Researcher: We start from a nanobody against a bacterial macrophage migration inhibitory factor (MIF), with each chain numbered sequentially.

Target: MPIANCFIKDKHVSQQELQELTERWAEQVNVDIKDICLTFIPNCMQGGQQYDVLVNLYLPSLWDQDNIKQIQKSLLNILKGFFGTEASEIFIMTSIIRSGHVVEDGEIVEW

Starting nanobody: QVQLQESGGGLVQPGGSLRLSCAASGTIFVFARLGWYRQAPGKERELVASIRWDGKAEYAESVEGRFTISRDNVKNTLYLQMNSLKPEDTAMYYCRDEVKKSWGQGTQVTVSS

Structure prediction before any mutation:
Amino acid sequence: MPIANCFIKDKHVSQQELQELTERWAEQVNVDIKDICLTFIPNCMQGGQQYDVLVNLYLPSLWDQDNIKQIQKSLLNILKGFFGTEASEIFIMTSIIRSGHVVEDGEIVEW
Amino acid sequence: QVQLQESGGGLVQPGGSLRLSCAASGTIFVFARLGWYRQAPGKERELVASIRWDGKAEYAESVEGRFTISRDNVKNTLYLQMNSLKPEDTAMYYCRDEVKKSWGQGTQVTVSS
Repeated sequence: MPIANCFIKDKHVSQQELQELTERWAEQVNVDIKDICLTFIPNCMQGGQQYDVLVNLYLPSLWDQDNIKQIQKSLLNILKGFFGTEASEIFIMTSIIRSGHVVEDGEIVEW
Repeated sequence: QVQLQESGGGLVQPGGSLRLSCAASGTIFVFARLGWYRQAPGKERELVASIRWDGKAEYAESVEGRFTISRDNVKNTLYLQMNSLKPEDTAMYYCRDEVKKSWGQGTQVTVSS
């Protein structure tokens, strides 16, 4: 972790662009590329409040509030630069995942 | 810049134990994947153990069951507990931040009777 699911209204993004963006984010937050996942879900319809990018971010309960803010700010900055949009057009909602609530490589992950 | 400083090496008899430490600064330690590597004379540097942000560890087959990697996120320190040491474990031991690809200066471990 981190795991970020980004809902994108109307921009095409290549796999190579997504990989490079994820590498930049990983470097900024000092997370190994093998421990981070950025997913782009394109062509999303939105009702109500409109956003260029809407993000569900998942972080482990092991990390404190300052760690969470650091990751959120880094993600905001890379998305803002990548999409060429205003910070107000990016919404990031963070969910905290409890120990034992992840399965990875066929194993329950605990911390 | 990332700074890594190993300590705890020394001379030990076969079957003995040592605990290596690596103090880290200039990095976001709590997020990092960290590793211990070793290099014997005339050999390539090889991975010994790695530890993930959540504490999940992986070991080289040659050390599994004998060595334990751990991390202290309060002290920003990486550890390698080495038990049941063999002459083949003789090497310079290095810690590494896998993201920044930064190395420490190394600490010598010598296992001989």

How does it sit?

Modeller: Every structure and outcome here is a computed prediction, not a measurement. The binder's CDR1 lies along target V29 to D32 and reaches W63, N67 and I71. CDR2 meets target M1, P60, W63, V109 and W111, along with nearby acidic residues. CDR3 touches target E27 and the loop around N30.

Researcher: The first candidate is V30I in CDR1, where the valine rests against target W63. How does it fare?

Modeller: It ranks lower than the start, and no reliable pose emerges. Isoleucine adds just one carbon, so space beside the tryptophan may be limited.

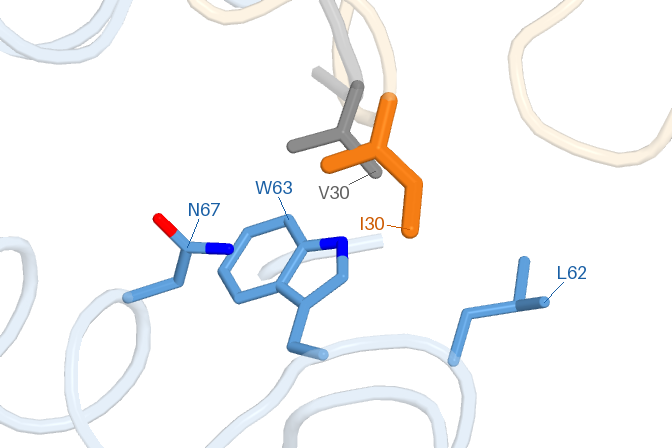
Binder swap V30I near target L62, W63 and N67, with the old side chain gray, the new one orange and target residues blue. The close-ups each come from a single predicted structure, whose polar contacts are dashed; a bond that most other predictions lack is treated as absent in the text.

Researcher: What about R52F in CDR2? The arginine lies against target D35 and forms a salt bridge with E104.

Modeller: This candidate is predicted to bind much more weakly, with its placement uncertain. A neutral aromatic ring probably makes a poor partner for those carboxylates.

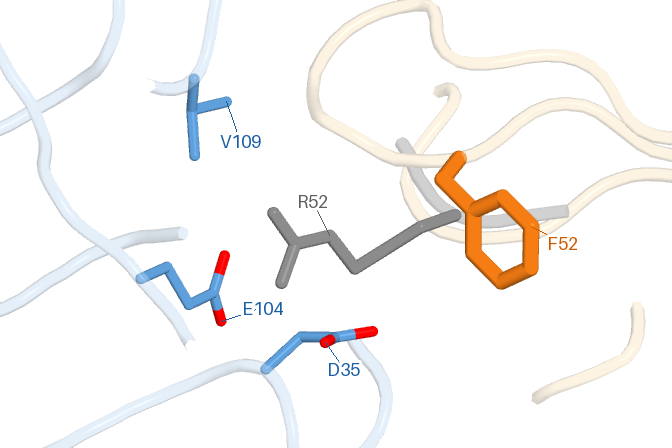
Binder swap R52F with target D35, E104 and V109.

Researcher: Next, W53L comes with K100T. The tryptophan touches target M1, D35, P60, W63 and W111. The CDR3 lysine pairs with target E27, hydrogen-bonds to its backbone and touches N30.

Modeller: Together they rank far lower and yield no trustworthy pose. Losing the broad ring, the charge or both could be responsible.

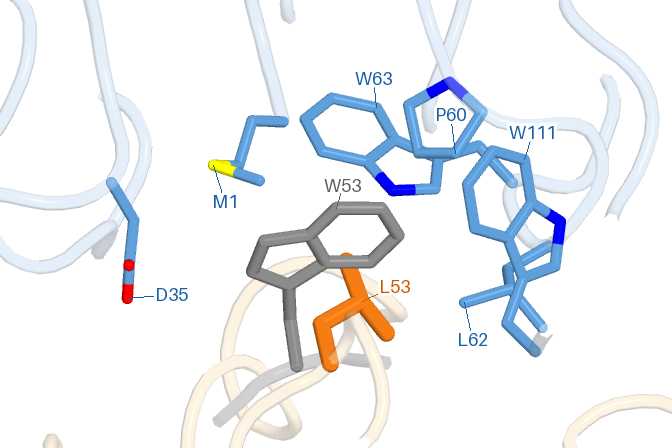
Binder swap W53L amid target M1, D35, P60, W63 and W111.

Researcher: And F31W with W53I? The CDR1 phenylalanine nestles among target V29, V31, W63, N67 and I71, and binder W53 again gives up its patch around target P60.

Modeller: The pair is predicted to be very harmful, and the binding mode is unresolved. One side chain grows while the other shrinks, and I can't separate their effects.

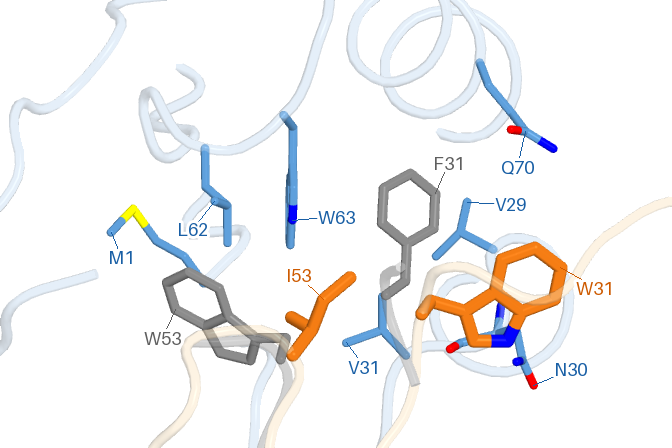
Binder swaps F31W and W53I, laid onto the earlier design's pose, near target M1, V29, V31 and W63.

Researcher: Suppose W53F alone changes the ring that faces target P60, W63 and W111.

Modeller: That ranks far lower, without a dependable pose. Aromatic character alone seems insufficient. The larger indole may be needed to span this mostly hydrophobic patch.

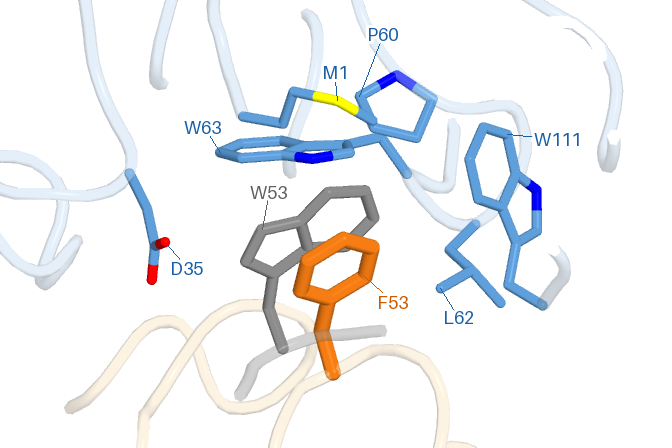
Binder swap W53F with target M1, P60, W63 and W111.

Researcher: In CDR1, R33 forms salt bridges with target D32 and D35, close to the like charge of K34. What does R33Y do?

Modeller: Predicted binding is much weaker, and the nanobody has no clear placement. Tyrosine can donate a hydrogen bond, but it lacks the charge these aspartates likely favor.

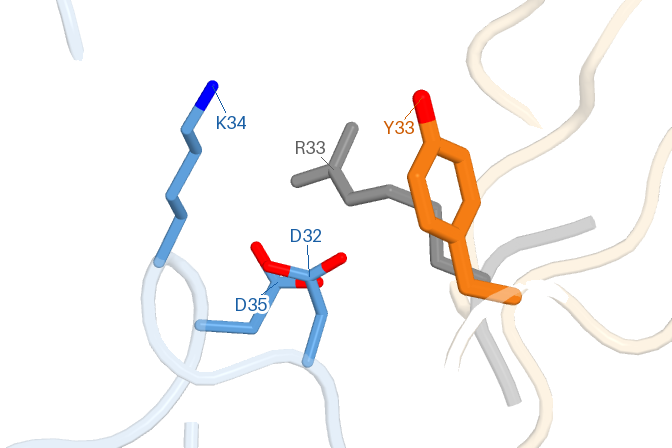
Binder swap R33Y beside target D32, K34 and D35.

Researcher: Then R33M, replacing the same arginine beside those target aspartates?

Modeller: Methionine also ranks far lower, with the pose in doubt. A long, flexible side chain apparently isn't enough without the charge.

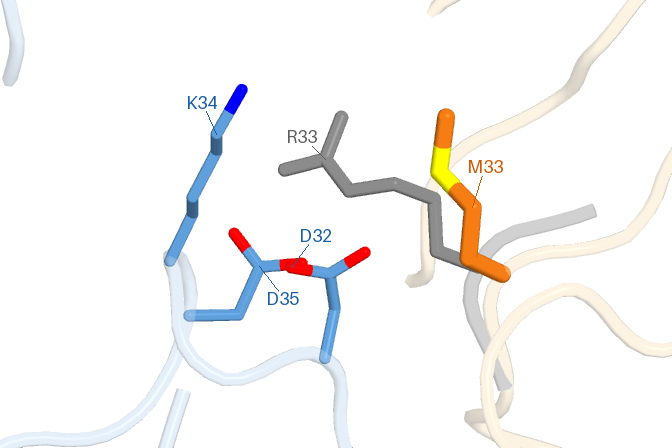
Binder swap R33M facing target D32, K34 and D35.

Researcher: Take F31I with K56S. The phenylalanine sits by target V31, W63 and I71, and the CDR2 lysine pairs with target D105.

Modeller: This candidate is predicted to bind far more weakly, so the start remains the running best. With no credible pose, I can't tell whether altered packing or the missing salt bridge matters more.

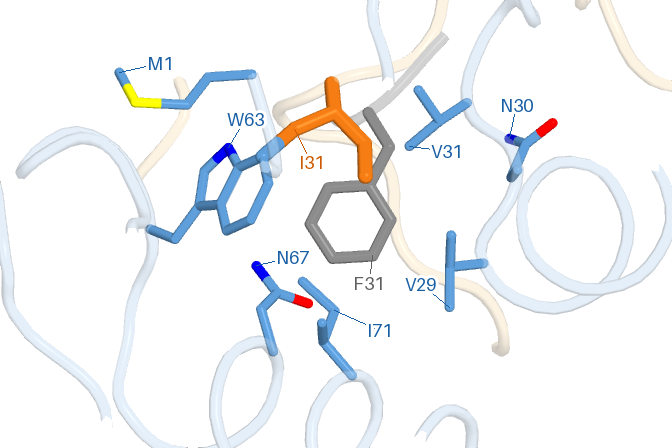
Binder swap F31I among target V29, V31, W63, N67 and I71.

Researcher: How about R33K, again at the arginine bridging target D32 and D35?

Modeller: It ranks higher and becomes the running best. The lysine keeps the packing and salt bridge with target D32, but no longer pairs with D35 or sits near K34. Binder R52 loses its packing on target D35, as does binder D54 on target W111. Keeping the charge with less repulsion from target K34 may explain the gain.

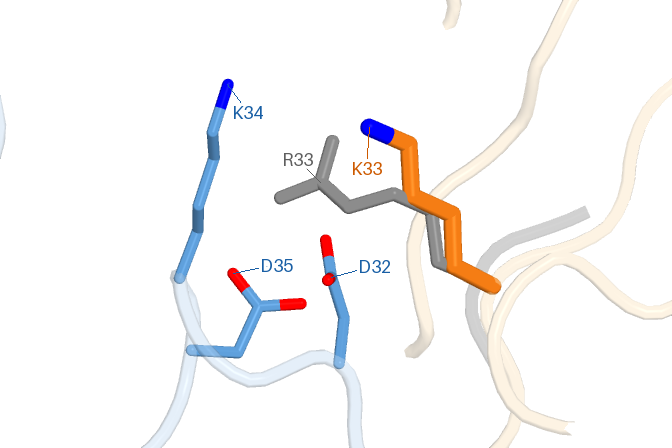
Binder swap R33K next to target D32, K34 and D35.

Researcher: With K33 carried forward, what happens with D97I in CDR3? The aspartate hydrogen-bonds to target N30.

Modeller: The swap is predicted to be harmful. Isoleucine still touches target N30 but cannot make that bond. Binder V99 shifts its contact from target D32 to E27, and binder K100 trades packing on target N30 for a hydrogen bond. That rearrangement apparently doesn't replace the aspartate's polar pairing.

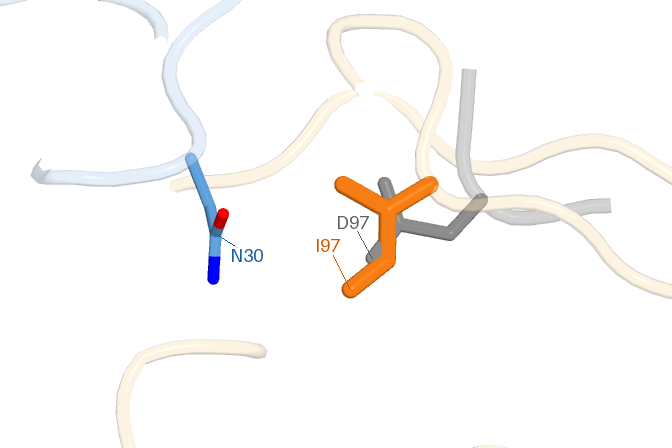
Binder swap D97I beside target N30.

Researcher: Consider V30L with W53N. In the running best, the valine only grazes target W63 and N67, while the tryptophan's patch also includes target L62.

Modeller: The candidate ranks far lower, and its position on the target is uncertain. A small amide probably can't cover the tryptophan's patch, and leucine may add crowding, but neither effect is isolated.

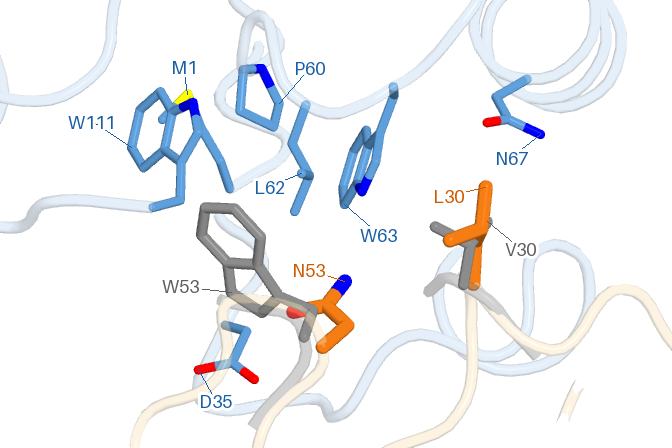
Binder swaps W53N and V30L, laid onto the earlier design's pose, near target P60, W63, N67 and W111.

Researcher: Binder A32 in CDR1 just brushes target N30. What comes of A32H?

Modeller: Much weaker binding is predicted, with no convincing pose. So faint a contact doesn't explain it. Perhaps the ring crowds the interface or distorts CDR1.

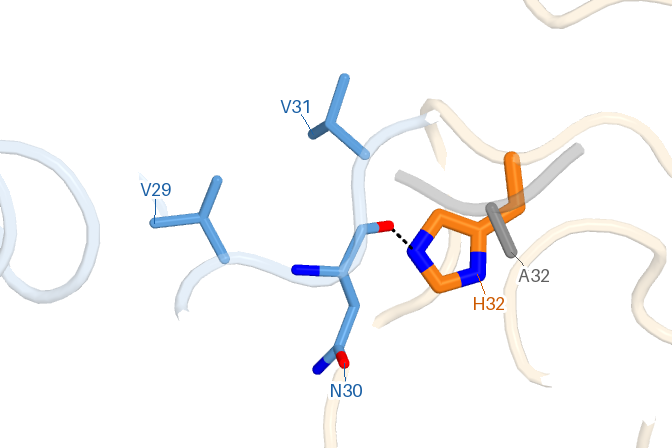
Binder swap A32H near target V29, N30 and V31.

Researcher: Now F31L with R52L. The phenylalanine still lies among target V31, W63 and I71, and the arginine forms salt bridges with target D35 and E104.

Modeller: They rank far lower and give no settled pose. Removing the charge is a plausible cause, as with R52F, though the leucine at binder position 31 could contribute.

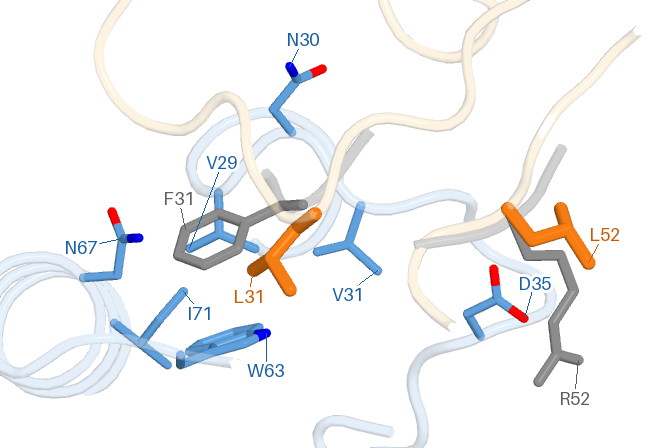
Binder swaps F31L and R52L with target V31, D35, W63 and I71.

Researcher: What about F31T by itself, replacing the ring that touches target V29, V31, W63, N67 and I71?

Modeller: It is predicted to bind more tightly and becomes the running best. Threonine hydrogen-bonds to the backbone of target V29 and N30 while still touching V31 and W63. Binder V30 gains a backbone hydrogen bond to target W63 and packs against N67. Binder T27 gains packing on target N30, while binder W53 loses target L62. A small hydroxyl-bearing side chain may let CDR1 settle closer, with hydrogen bonds that hydrophobic side chains cannot supply.

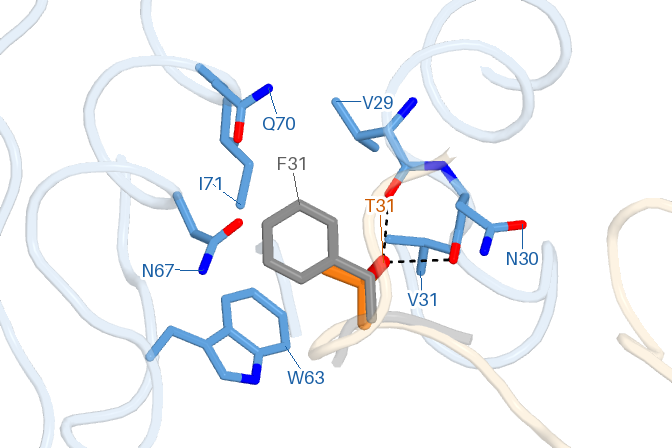
Binder swap F31T with target V29, N30, V31 and W63.

Researcher: On top of K33 and T31 comes I28N. This CDR1 isoleucine rests on target V29 and Q70, and its backbone hydrogen-bonds to target N30.

Modeller: That one ranks lower. Asparagine keeps the backbone bond and adds a hydrogen bond to target N67, but loses the packing. The contacts just gained by binder T27 and V30 disappear. Binder W53 regains target L62, and binder D54 approaches the like charge of target E104. The isoleucine's hydrophobic contact probably helps seat the loop.

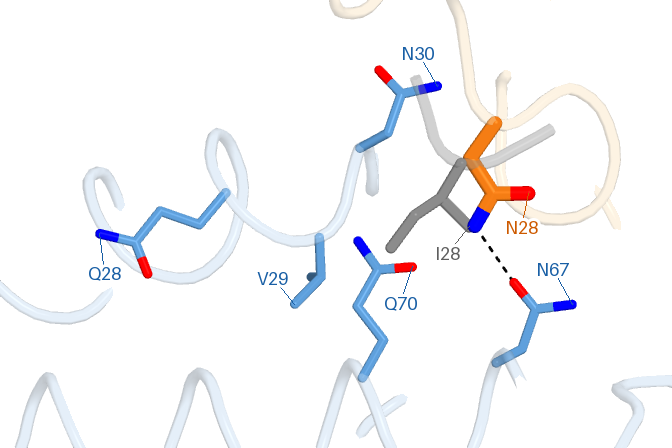
Binder swap I28N near target V29, N30, N67 and Q70.

Researcher: And V30A with D54E? The valine touches target W63 and N67, with a backbone hydrogen bond to W63. The CDR2 aspartate lies against target V109 and W111.

Modeller: The pair is predicted to be helpful and becomes the running best. Alanine keeps both interactions with target W63 but loses N67, and glutamate touches the same residues as aspartate. The contacts don't explain the gain, and neither swap can take the credit alone.

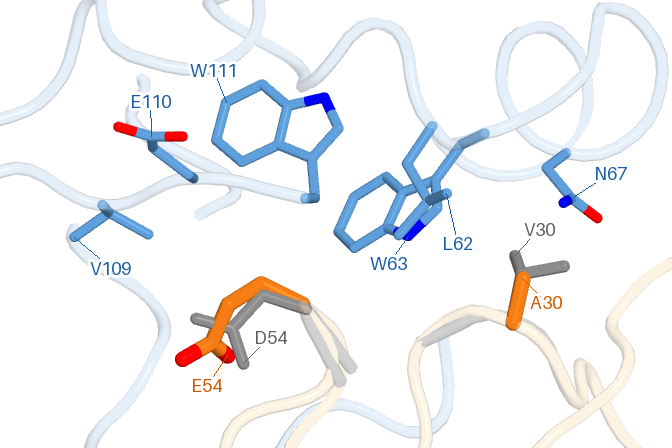
Binder swaps D54E and V30A with target W63, N67, V109 and W111.

Researcher: Which design is best overall?

Modeller: That last candidate, carrying V30A, F31T, R33K and D54E. It ranks far higher than the start, and its interface is predicted with confidence.

Final nanobody: QVQLQESGGGLVQPGGSLRLSCAASGTIFATAKLGWYRQAPGKERELVASIRWEGKAEYAESVEGRFTISRDNVKNTLYLQMNSLKPEDTAMYYCRDEVKKSWGQGTQVTVSS

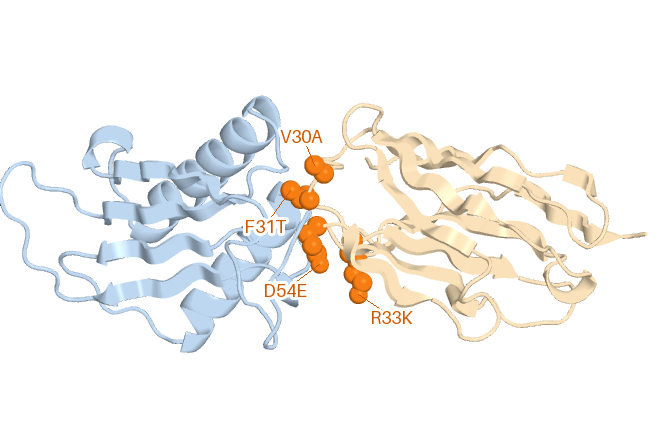
The final complex, with the target pale blue, the binder pale orange and side chains that differ from the start as orange spheres.

Researcher: So what does this target want from a binder?

Modeller: The predictions favor a compact CDR1 along target V29 to V31, with hydrophobic I28, a small A32 and a threonine at binder position 31 that bonds to the target's backbone. Alanine at binder position 30 suits the spot beside target W63, though it appears only together with E54, which rests on target V109 and W111.

In CDR2, they favor tryptophan at position 53 across the target's hydrophobic patch, and positively charged R52 facing target D35 and E104. Lysine is preferred at binder position 33, although it makes no clear contact in the final model. In CDR3, D97 supplies a hydrogen bond to target N30, V99 lies along that same loop, and K100 pairs with target E27, though the lysine's contribution is never isolated.

The predictions argue against extra bulk at binder positions 30 and 32, neutral replacements at 33 and 52, a smaller side chain at 53, a polar one at 28 and a hydrophobic one at 97.